A surface made largely of helices offers a binder an awkward mixture: nonpolar side chains to cover, charged groups to accommodate, and only scattered backbone groups free to form hydrogen bonds. Such was the site on this Rrf2 family transcriptional regulator from Pseudomonadota, against which a series of nanobody variants was ranked. All structures were computed, and every verdict on binding was a prediction from the score of a modelled interface, not a measurement.

Target sequence: MILSRTTQYAIQALIYMATQPRSVKILNRNIAESLGASPTYLAKVLQNLCRGNLLYSYRGKQGGFCLQEDGEKITLMQIAVITEGHGFTKDCVLGLKVCNDAVPCPMHKQWHPIKQEIVKLLEGQTLDTLSTAVMSGKYQLADLPTALMSGLKSHG

Starting nanobody: QWQLVESGGGLVQAGGSLRLSCTASGFPLSTAWTGWYRQTAGNEREWVALISPRGSANYADSVKGRFTISRDNAKNTVYLQMNSLKPEDTAVYYCTANKLPIGSLPVEYYWGQGTPVTVSS

Co-folded model of the target and the binder:
């Protein structure tokens, strides 16, 4: 799996929050319900995203999480760097600590151009484009309610 | 009670322009994803354009550069400006508004009754 489970949940949660108005703060349990995710696991993911400054957390009765100010412009690469670590774009595909042009692993020459295409894809995808794709009814985000999908496709 | 009413459809020659309007009552459009779909006979509805609660507008590839969606919050109205119309744009155009629920809340989505657009060659 190219992206870790943590990164997958981070992307899903952030896309979901990008579907909501700026003024809406969403509790962890409600995000978890919408995605069909473990609330305990998601809480750890959201805390990490707050430390990475992609989310704001608000305490109290009217609290919850919301995206940073220009949150719709957040790229998948920005998310992946926070959840996978800064070595995400530089790490050897075989996990060798030393792998470069001078001391290549067996996969270095063939993997490098593939990694560049992966980076290009992640940098080119924003929460805005992904949330629009979900809301247009063409794509799924986790276990979206069946009634929404039926309404988009079967309007009488 | 939510209602959406479309207007502005009609017959136009290829290369011409039309502006569709959709006025909502019972809820503010600014809190919803609003936009336009179209349908030709015997086919499923095709997404045309959406504008998000955050104000971002996005378009299907087939209309990008020719159509512009906008929202006037004071009039609670969403518009679709259709320029450089082609015969392939002939369809019934539907206004929609929807929200993804938070948690287990019911899905909220609404459709207008449609406004026909015919583009003659």
């Amino acid at each position: 799996m190219i992206l870790s489970r943590t990164t997958q949940y981070a992307i899903q949660a952030l896309i979901y929050m990008a579907t909501q108005p700026r003024s809406v703060k969403i509790l962890n349990r409600n995000i978890a319900e919408s995605l069909g995710a473990s609330p305990t696991y998601l809480a750890k993911v959201l805390q990490n995203l707050c430390r990475g400054n992609l989310l704001y957390s608000y305490r109290g009765k009217q609290g919850g999480f919301c995206l940073q100010e220009d949150g719709e412009k957040i790229t998948l690469m920005q998310i992946a760097v926070i959840t996978e670590g800064h070595g995400f774009t530089k790490d050897c595909v075989l996990g060798l600590k030393v792998c470069n042009d001078a001391v290549p692993c067996p996969m270095h020459k063939q993997w490098h151009p593939i990694k560049q295409e992966i980076v290009k894809l992640l940098e080119g995808q924003t929460l805005d484009t992904l949330s629009t794709a979900v809301m247009s009814g063409k794509y799924q985000l986790a276990d979206l309610p069946t009634a929404l999908m039926s309404g988009l496709k079967s309007h009488g | 009670q939510w209602q959406l009413v479309e207007s502005g459809g009609g017959l136009v020659q290829a290369g011409g322009s039309l502006r569709l309007s959709c006025t909502a009552s019972g809820f503010p459009l600014s809190t919803a994803w609003t936009g336009w779909y179209r349908q030709t006979a015997g086919n499923e509805r095709e997404w045309v354009a959406l504008i998000s609660p955050r104000g971002s507008a996005n378009y299907a590839d087939s209309v990008k550069g020719r159509f512009t969606i906008s929202r006037d919050n004071a009039k609670n109205t969403v518009y679709l400006q259709m320029n450089s119309l082609k015969p392939e744009d002939t369809a019934v155009y539907y206004c929609t508004a929807n929200k993804l629920p938070i948690g287990s809340l019911p899905v909220e989505y609404y459709w207008g009754q449609g406004t026909p657009v015919t583009v003659s060659s």

Residues were numbered sequentially along each chain, without an antibody numbering scheme. In the starting model, all three CDR loops and part of the framework met the target, chiefly around its residues Tyr16 to Arg22 and Asp128 to Ser136. Each candidate was made from the best design so far, the incumbent, and compared with it.

Histidine in place of Arg54, in CDR2, was predicted to be damaging. The arginine had hydrogen-bonded to the target backbone at Met17 and Gln20, formed a salt bridge with Glu72, and lain against Leu67 and the like-charged Arg22. Histidine kept only the Arg22 contact, probably because its shorter, mostly neutral side chain could not span those partners. A new hydrogen bond from binder Tyr109 to the target's Met135 backbone did not compensate.

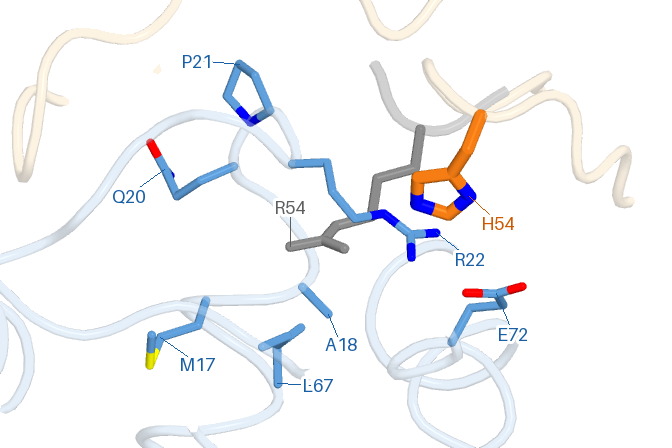
Histidine (orange) in place of Arg54 (gray), with target residues in blue, including Met17, Gln20, Arg22 and Glu72. Dashes in these pictures mark polar contacts in a single prediction; the text goes by what most predictions agree on, which may be fewer bonds.

A candidate with tyrosine in place of Asn58 in CDR2 and lysine in place of Val107 in CDR3 was far inferior by the score. Asn58 had hydrogen-bonded to target Asp128 and Thr132, whereas Val107 had no consistent partner. The variant could not be placed reliably. A bulky ring may have disrupted the compact polar contact, although the lysine could also have contributed.

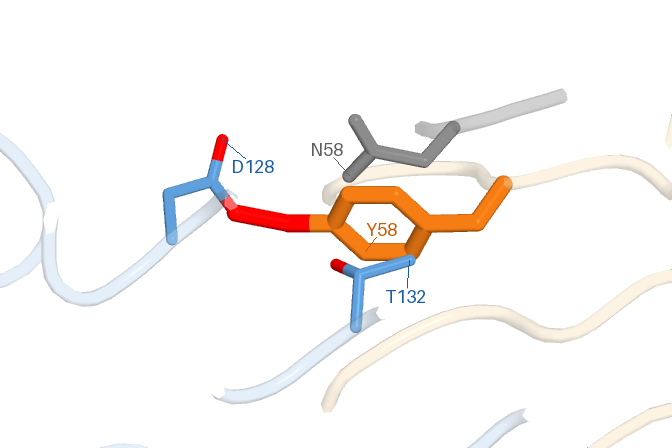
Tyrosine in place of Asn58, beside target Asp128 and Thr132.

Glutamate in place of Trp33, in CDR1, was predicted to be severely damaging. The indole had covered target Thr19, Ser131, Thr132 and Met135 while donating a hydrogen bond to the Thr19 backbone. A carboxylate could supply neither that broad face nor the donor, which plausibly explained why no dependable binding geometry emerged.

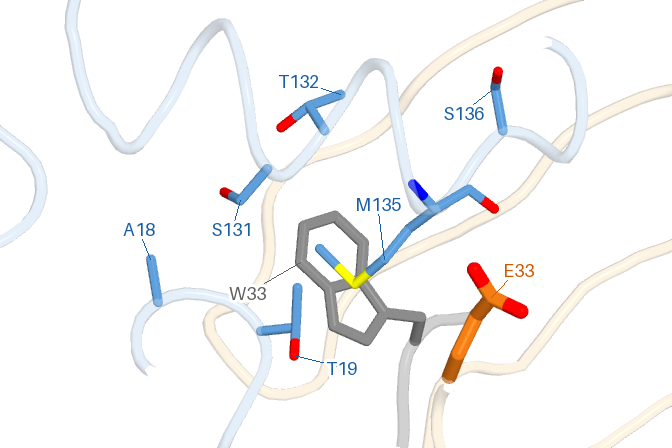
Glutamate in place of Trp33, with target Thr19, Ser131, Thr132 and Met135.

With asparagine in place of Trp33, the design was markedly inferior by the score, and its position on the target was uncertain. Since this amide is neutral and can donate hydrogen bonds, charge alone seemed unlikely to explain the glutamate result.

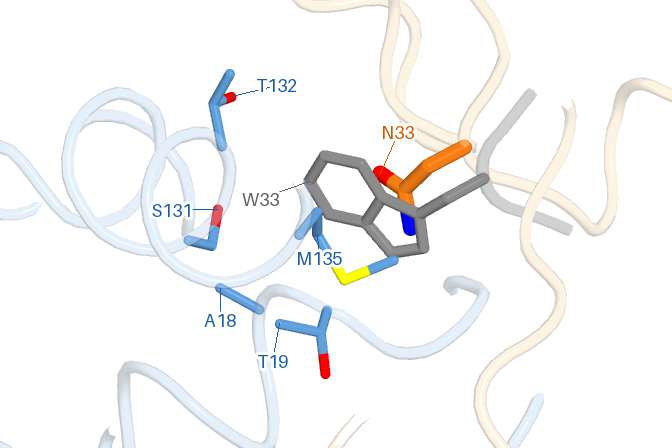
Asparagine in place of Trp33, near target Thr19, Thr132 and Met135.

Glutamine in place of Pro53 in CDR2, together with isoleucine in place of Leu100 in CDR3, was predicted to be tolerated, ranking about level with the incumbent. Glutamine preserved the contact with target Pro21 and added Gln20. Isoleucine lost target Leu148 but still lay against Tyr16, Thr19 and Met135, and kept the main-chain hydrogen bond to Gln20, as suited an exchange between nonpolar isomers. Neither replacement was carried forward.

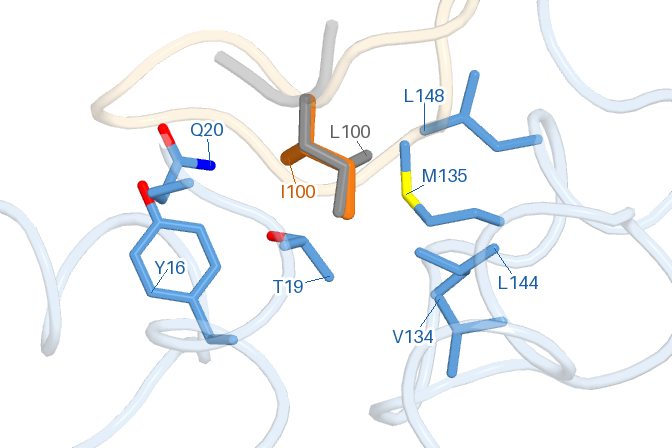
Isoleucine in place of Leu100, among target Tyr16, Thr19, Gln20 and Met135.

Two CDR2 replacements, isoleucine in place of Leu50 and leucine in place of Arg54, were together predicted to be highly damaging. The model gave no trustworthy arrangement of the chains. Leucine could not reproduce the arginine's polar bonds, and isoleucine's earlier branching may have fitted poorly where Leu50 had met target Met135 and Ser136. The two effects could not be separated.

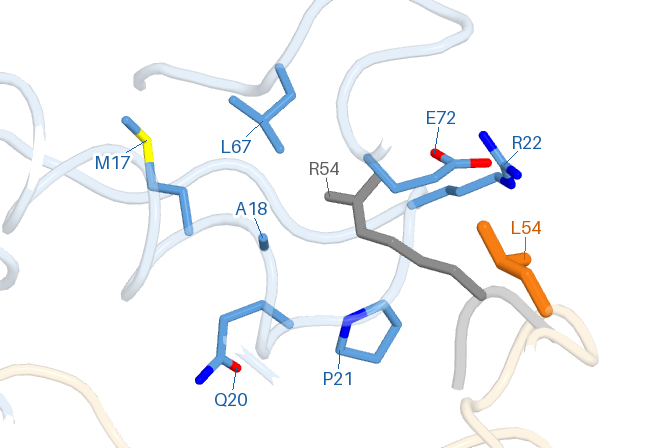
Leucine in place of Arg54, overlaid on the incumbent's pose near target Met17, Gln20, Arg22 and Glu72.

Leucine in place of Trp33 left the nanobody far inferior by the score, without a well-defined position on the target. Nonpolar character alone was apparently insufficient. Like glutamate and asparagine, leucine lacked the large, flat ring that had stretched from target Thr19 to Met135.

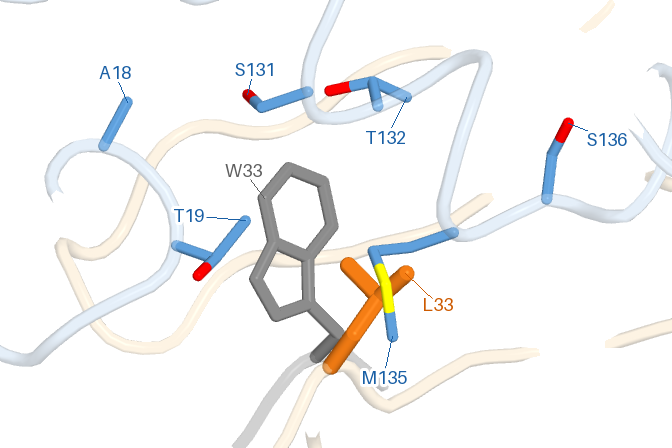
Leucine in place of Trp33, with target Thr19, Thr132, Met135 and Ser136.

Lysine in place of Arg54, combined with alanine in place of Gly103 in CDR3, was predicted to be strongly damaging. Lysine only grazed target Arg22 and Glu72, suggesting that positive charge could not substitute for the several donors of a guanidinium group. Alanine brushed target Tyr16 and Ser34 without glycine's backbone hydrogen bond to the latter. The nanobody also shifted, drawing its Leu100 away from target Thr19 and Met135. Either replacement might have caused the movement.

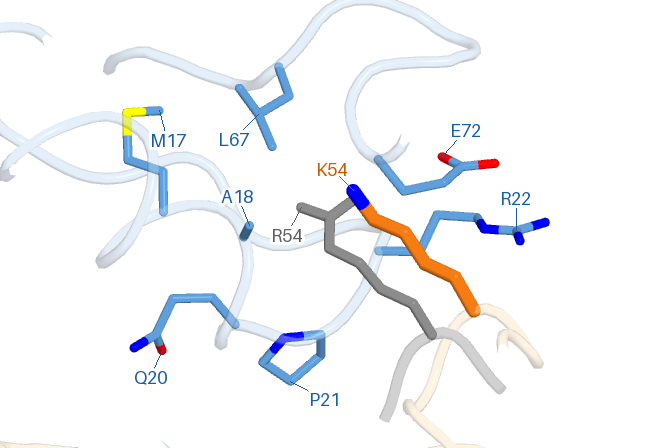
Lysine in place of Arg54, near target Gln20, Arg22 and Glu72.

The candidate carrying phenylalanine in place of Arg54 and methionine in place of Pro101, in CDR3, was greatly inferior by the score and yielded no reliable complex. Phenylalanine had no side-chain donors to offer. Removing proline may also have loosened the stretch of backbone that had hydrogen-bonded to target Tyr16.

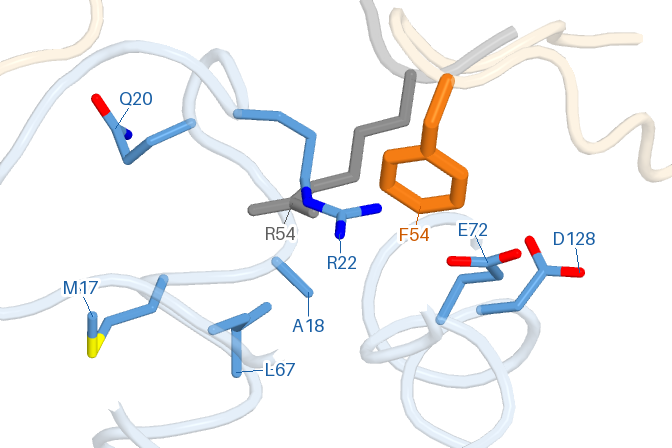
Phenylalanine in place of Arg54, with target Arg22, Leu67 and Glu72.

Aspartate in place of Asn58 and asparagine in place of Ile102, in CDR3, were jointly predicted to be very damaging. With no credible pose to inspect, only the former contacts offered clues. Aspartate would have put a negative charge beside target Asp128, while asparagine removed the hydrocarbon surface that had rested on target Asn30.

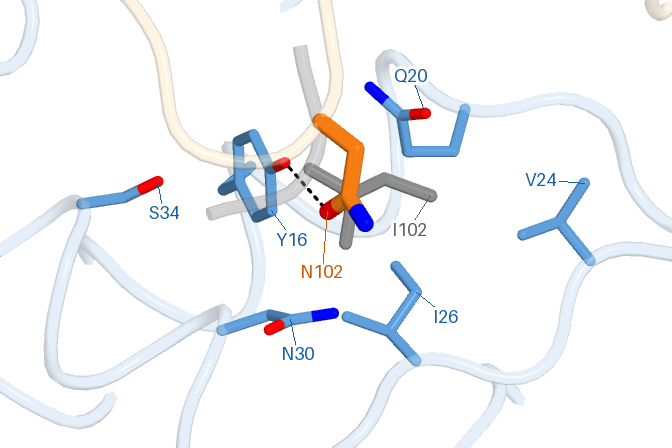
Asparagine in place of Ile102, near target Tyr16, Asn30 and Ser34.

Aspartate in place of both Ser56 and Asn58, in CDR2, gave a candidate far inferior by the score. Ser56 had lightly touched target Glu72 and Asp128, and Asn58 had bonded to Asp128 and Thr132. Repulsion between the new carboxylates and this acidic patch was a likely reason that the model found no settled orientation.

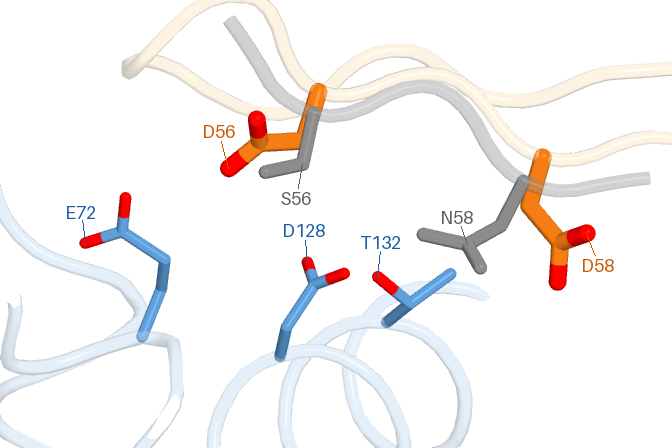
Aspartates in place of Ser56 and Asn58, with target Glu72, Asp128 and Thr132.

Arginine in place of Pro106, in CDR3, was predicted to be advantageous, and this candidate became the incumbent. Neither residue made a persistent target contact, so no direct interaction explained the gain. Elsewhere, binder Ser56 acquired a hydrogen bond to target Asp128, and the binder backbone at Gly103 and Ser104 bonded to target Tyr16 and Ser34, respectively, while framework Trp111 parted from target His155. Releasing proline's constraint may have let the loop settle differently.

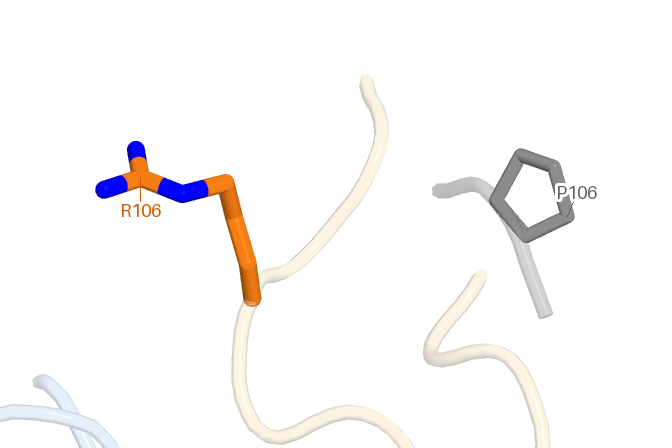
Arginine in place of Pro106, with the earlier binder overlaid on the new pose and no target residue near enough to draw.

On this Arg106 background, phenylalanine in place of Leu50 with alanine in place of Val107 was inferior by the score and was set aside. Phenylalanine added target Thr132 to leucine's contacts with Met135 and Ser136, but binder Tyr37 lost its packing against Ser136, and binder Ser56 its bond to target Asp128. Val107 had by now come to rest on target Val134 and Met135, whereas alanine merely skimmed Leu148. Crowding by the ring, lost nonpolar cover, or both could have been responsible.

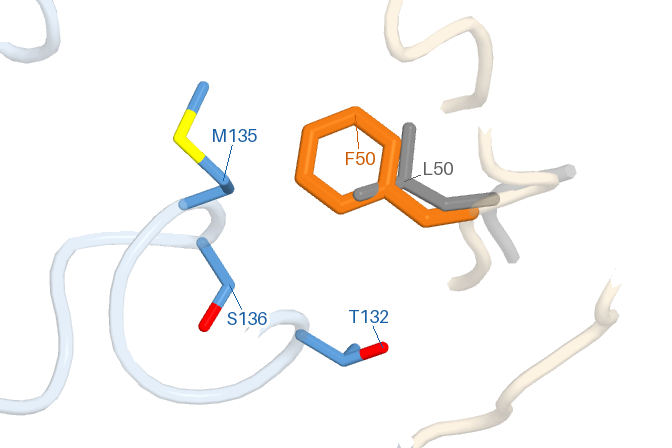
Phenylalanine in place of Leu50, beside target Thr132, Met135 and Ser136.

Valine in place of Lys99 and glutamate in place of Gly103, both in CDR3, made a candidate superior by the score, and joined Arg106 in the incumbent. Their own contacts did not explain why. Valine, like lysine, scarcely reached target Met135, and glutamate only brushed Ser34, giving up glycine's backbone hydrogen bonds to target Tyr16 and Ser34. Binder Pro101 and Ser104 lost backbone bonds too. However, binder Pro53, Arg54 and Ile102 gained packing against target Gln20, Leu67 and Tyr16, respectively, so the pair may have acted indirectly.

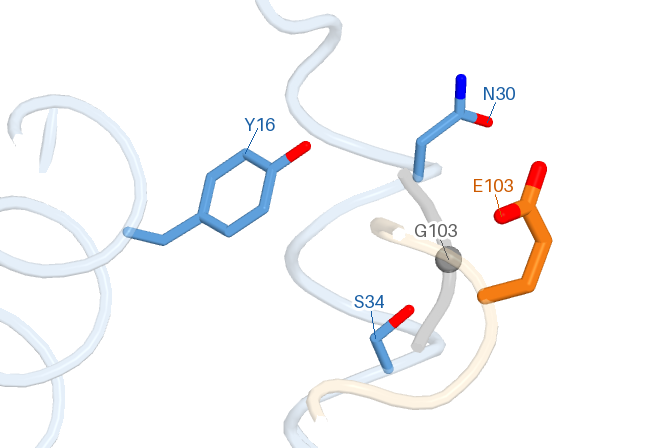
Glutamate in place of Gly103, near target Tyr16, Asn30 and Ser34.

Glycine in place of Arg54 with arginine in place of Glu103 was predicted to be severely damaging, and the incumbent stood. Arg103 reached beyond glutamate's glancing contact to form a salt bridge with the target's Glu33. Glycine, though, surrendered the hydrogen bonds to target Met17 and Gln20 and the packing on Leu67, and binder Ile102 withdrew from target Tyr16 and Ile31. The new ion pair apparently could not repay these losses.

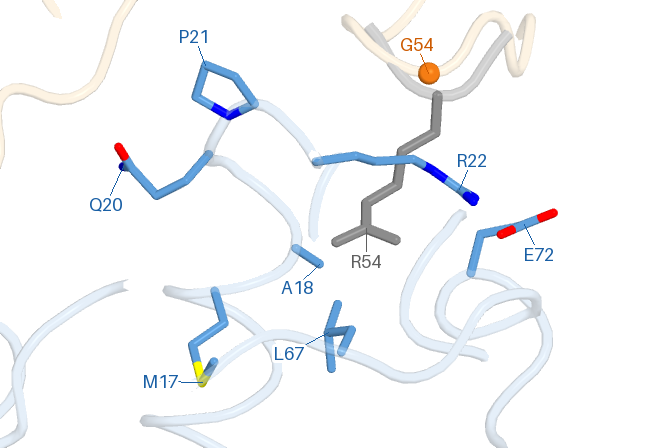
Glycine in place of Arg54, with target Met17, Gln20, Arg22 and Leu67.

The best design thus carried Val99, Glu103 and Arg106, and was far superior to the start by the score, with a confidently modelled interface.

Final sequence: QWQLVESGGGLVQAGGSLRLSCTASGFPLSTAWTGWYRQTAGNEREWVALISPRGSANYADSVKGRFTISRDNAKNTVYLQMNSLKPEDTAVYYCTANVLPIESLRVEYYWGQGTPVTVSS

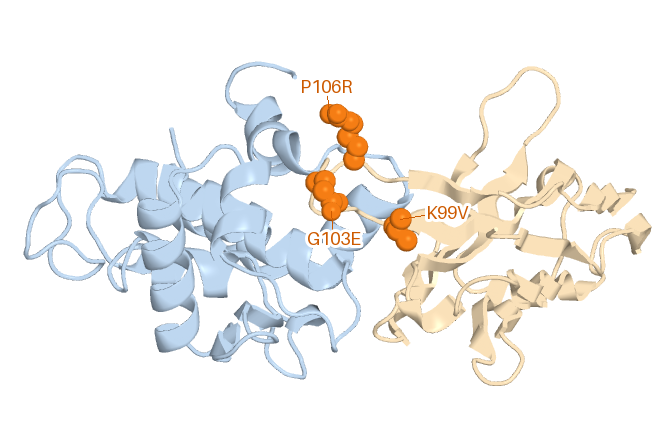
The final complex, with the target pale blue, the binder pale orange, and its Val99, Glu103 and Arg106 side chains as orange spheres.

For this target, the predictions favored a broad indole at binder position 33, covering target Thr19 and Met135, and arginine at 54, bonding to the target backbone at Met17 and Gln20. Paired replacements suggested, less directly, small neutral polar residues at 56 and 58 facing target Asp128, with leucine at 50 and valine at 107 around target Met135. Leucine or isoleucine served at 100. In the final model, framework Tyr37 and Trp47 flanked target Ser136, and the binder's nonpolar Ile102 and Leu105 covered target Tyr16. The predictions disfavored shrinking Trp33, replacing Arg54, or bringing carboxylates toward the target's acidic patch. The changes they rewarded lay in CDR3, where the new side chains hardly met the target but may have helped their neighbours to fit.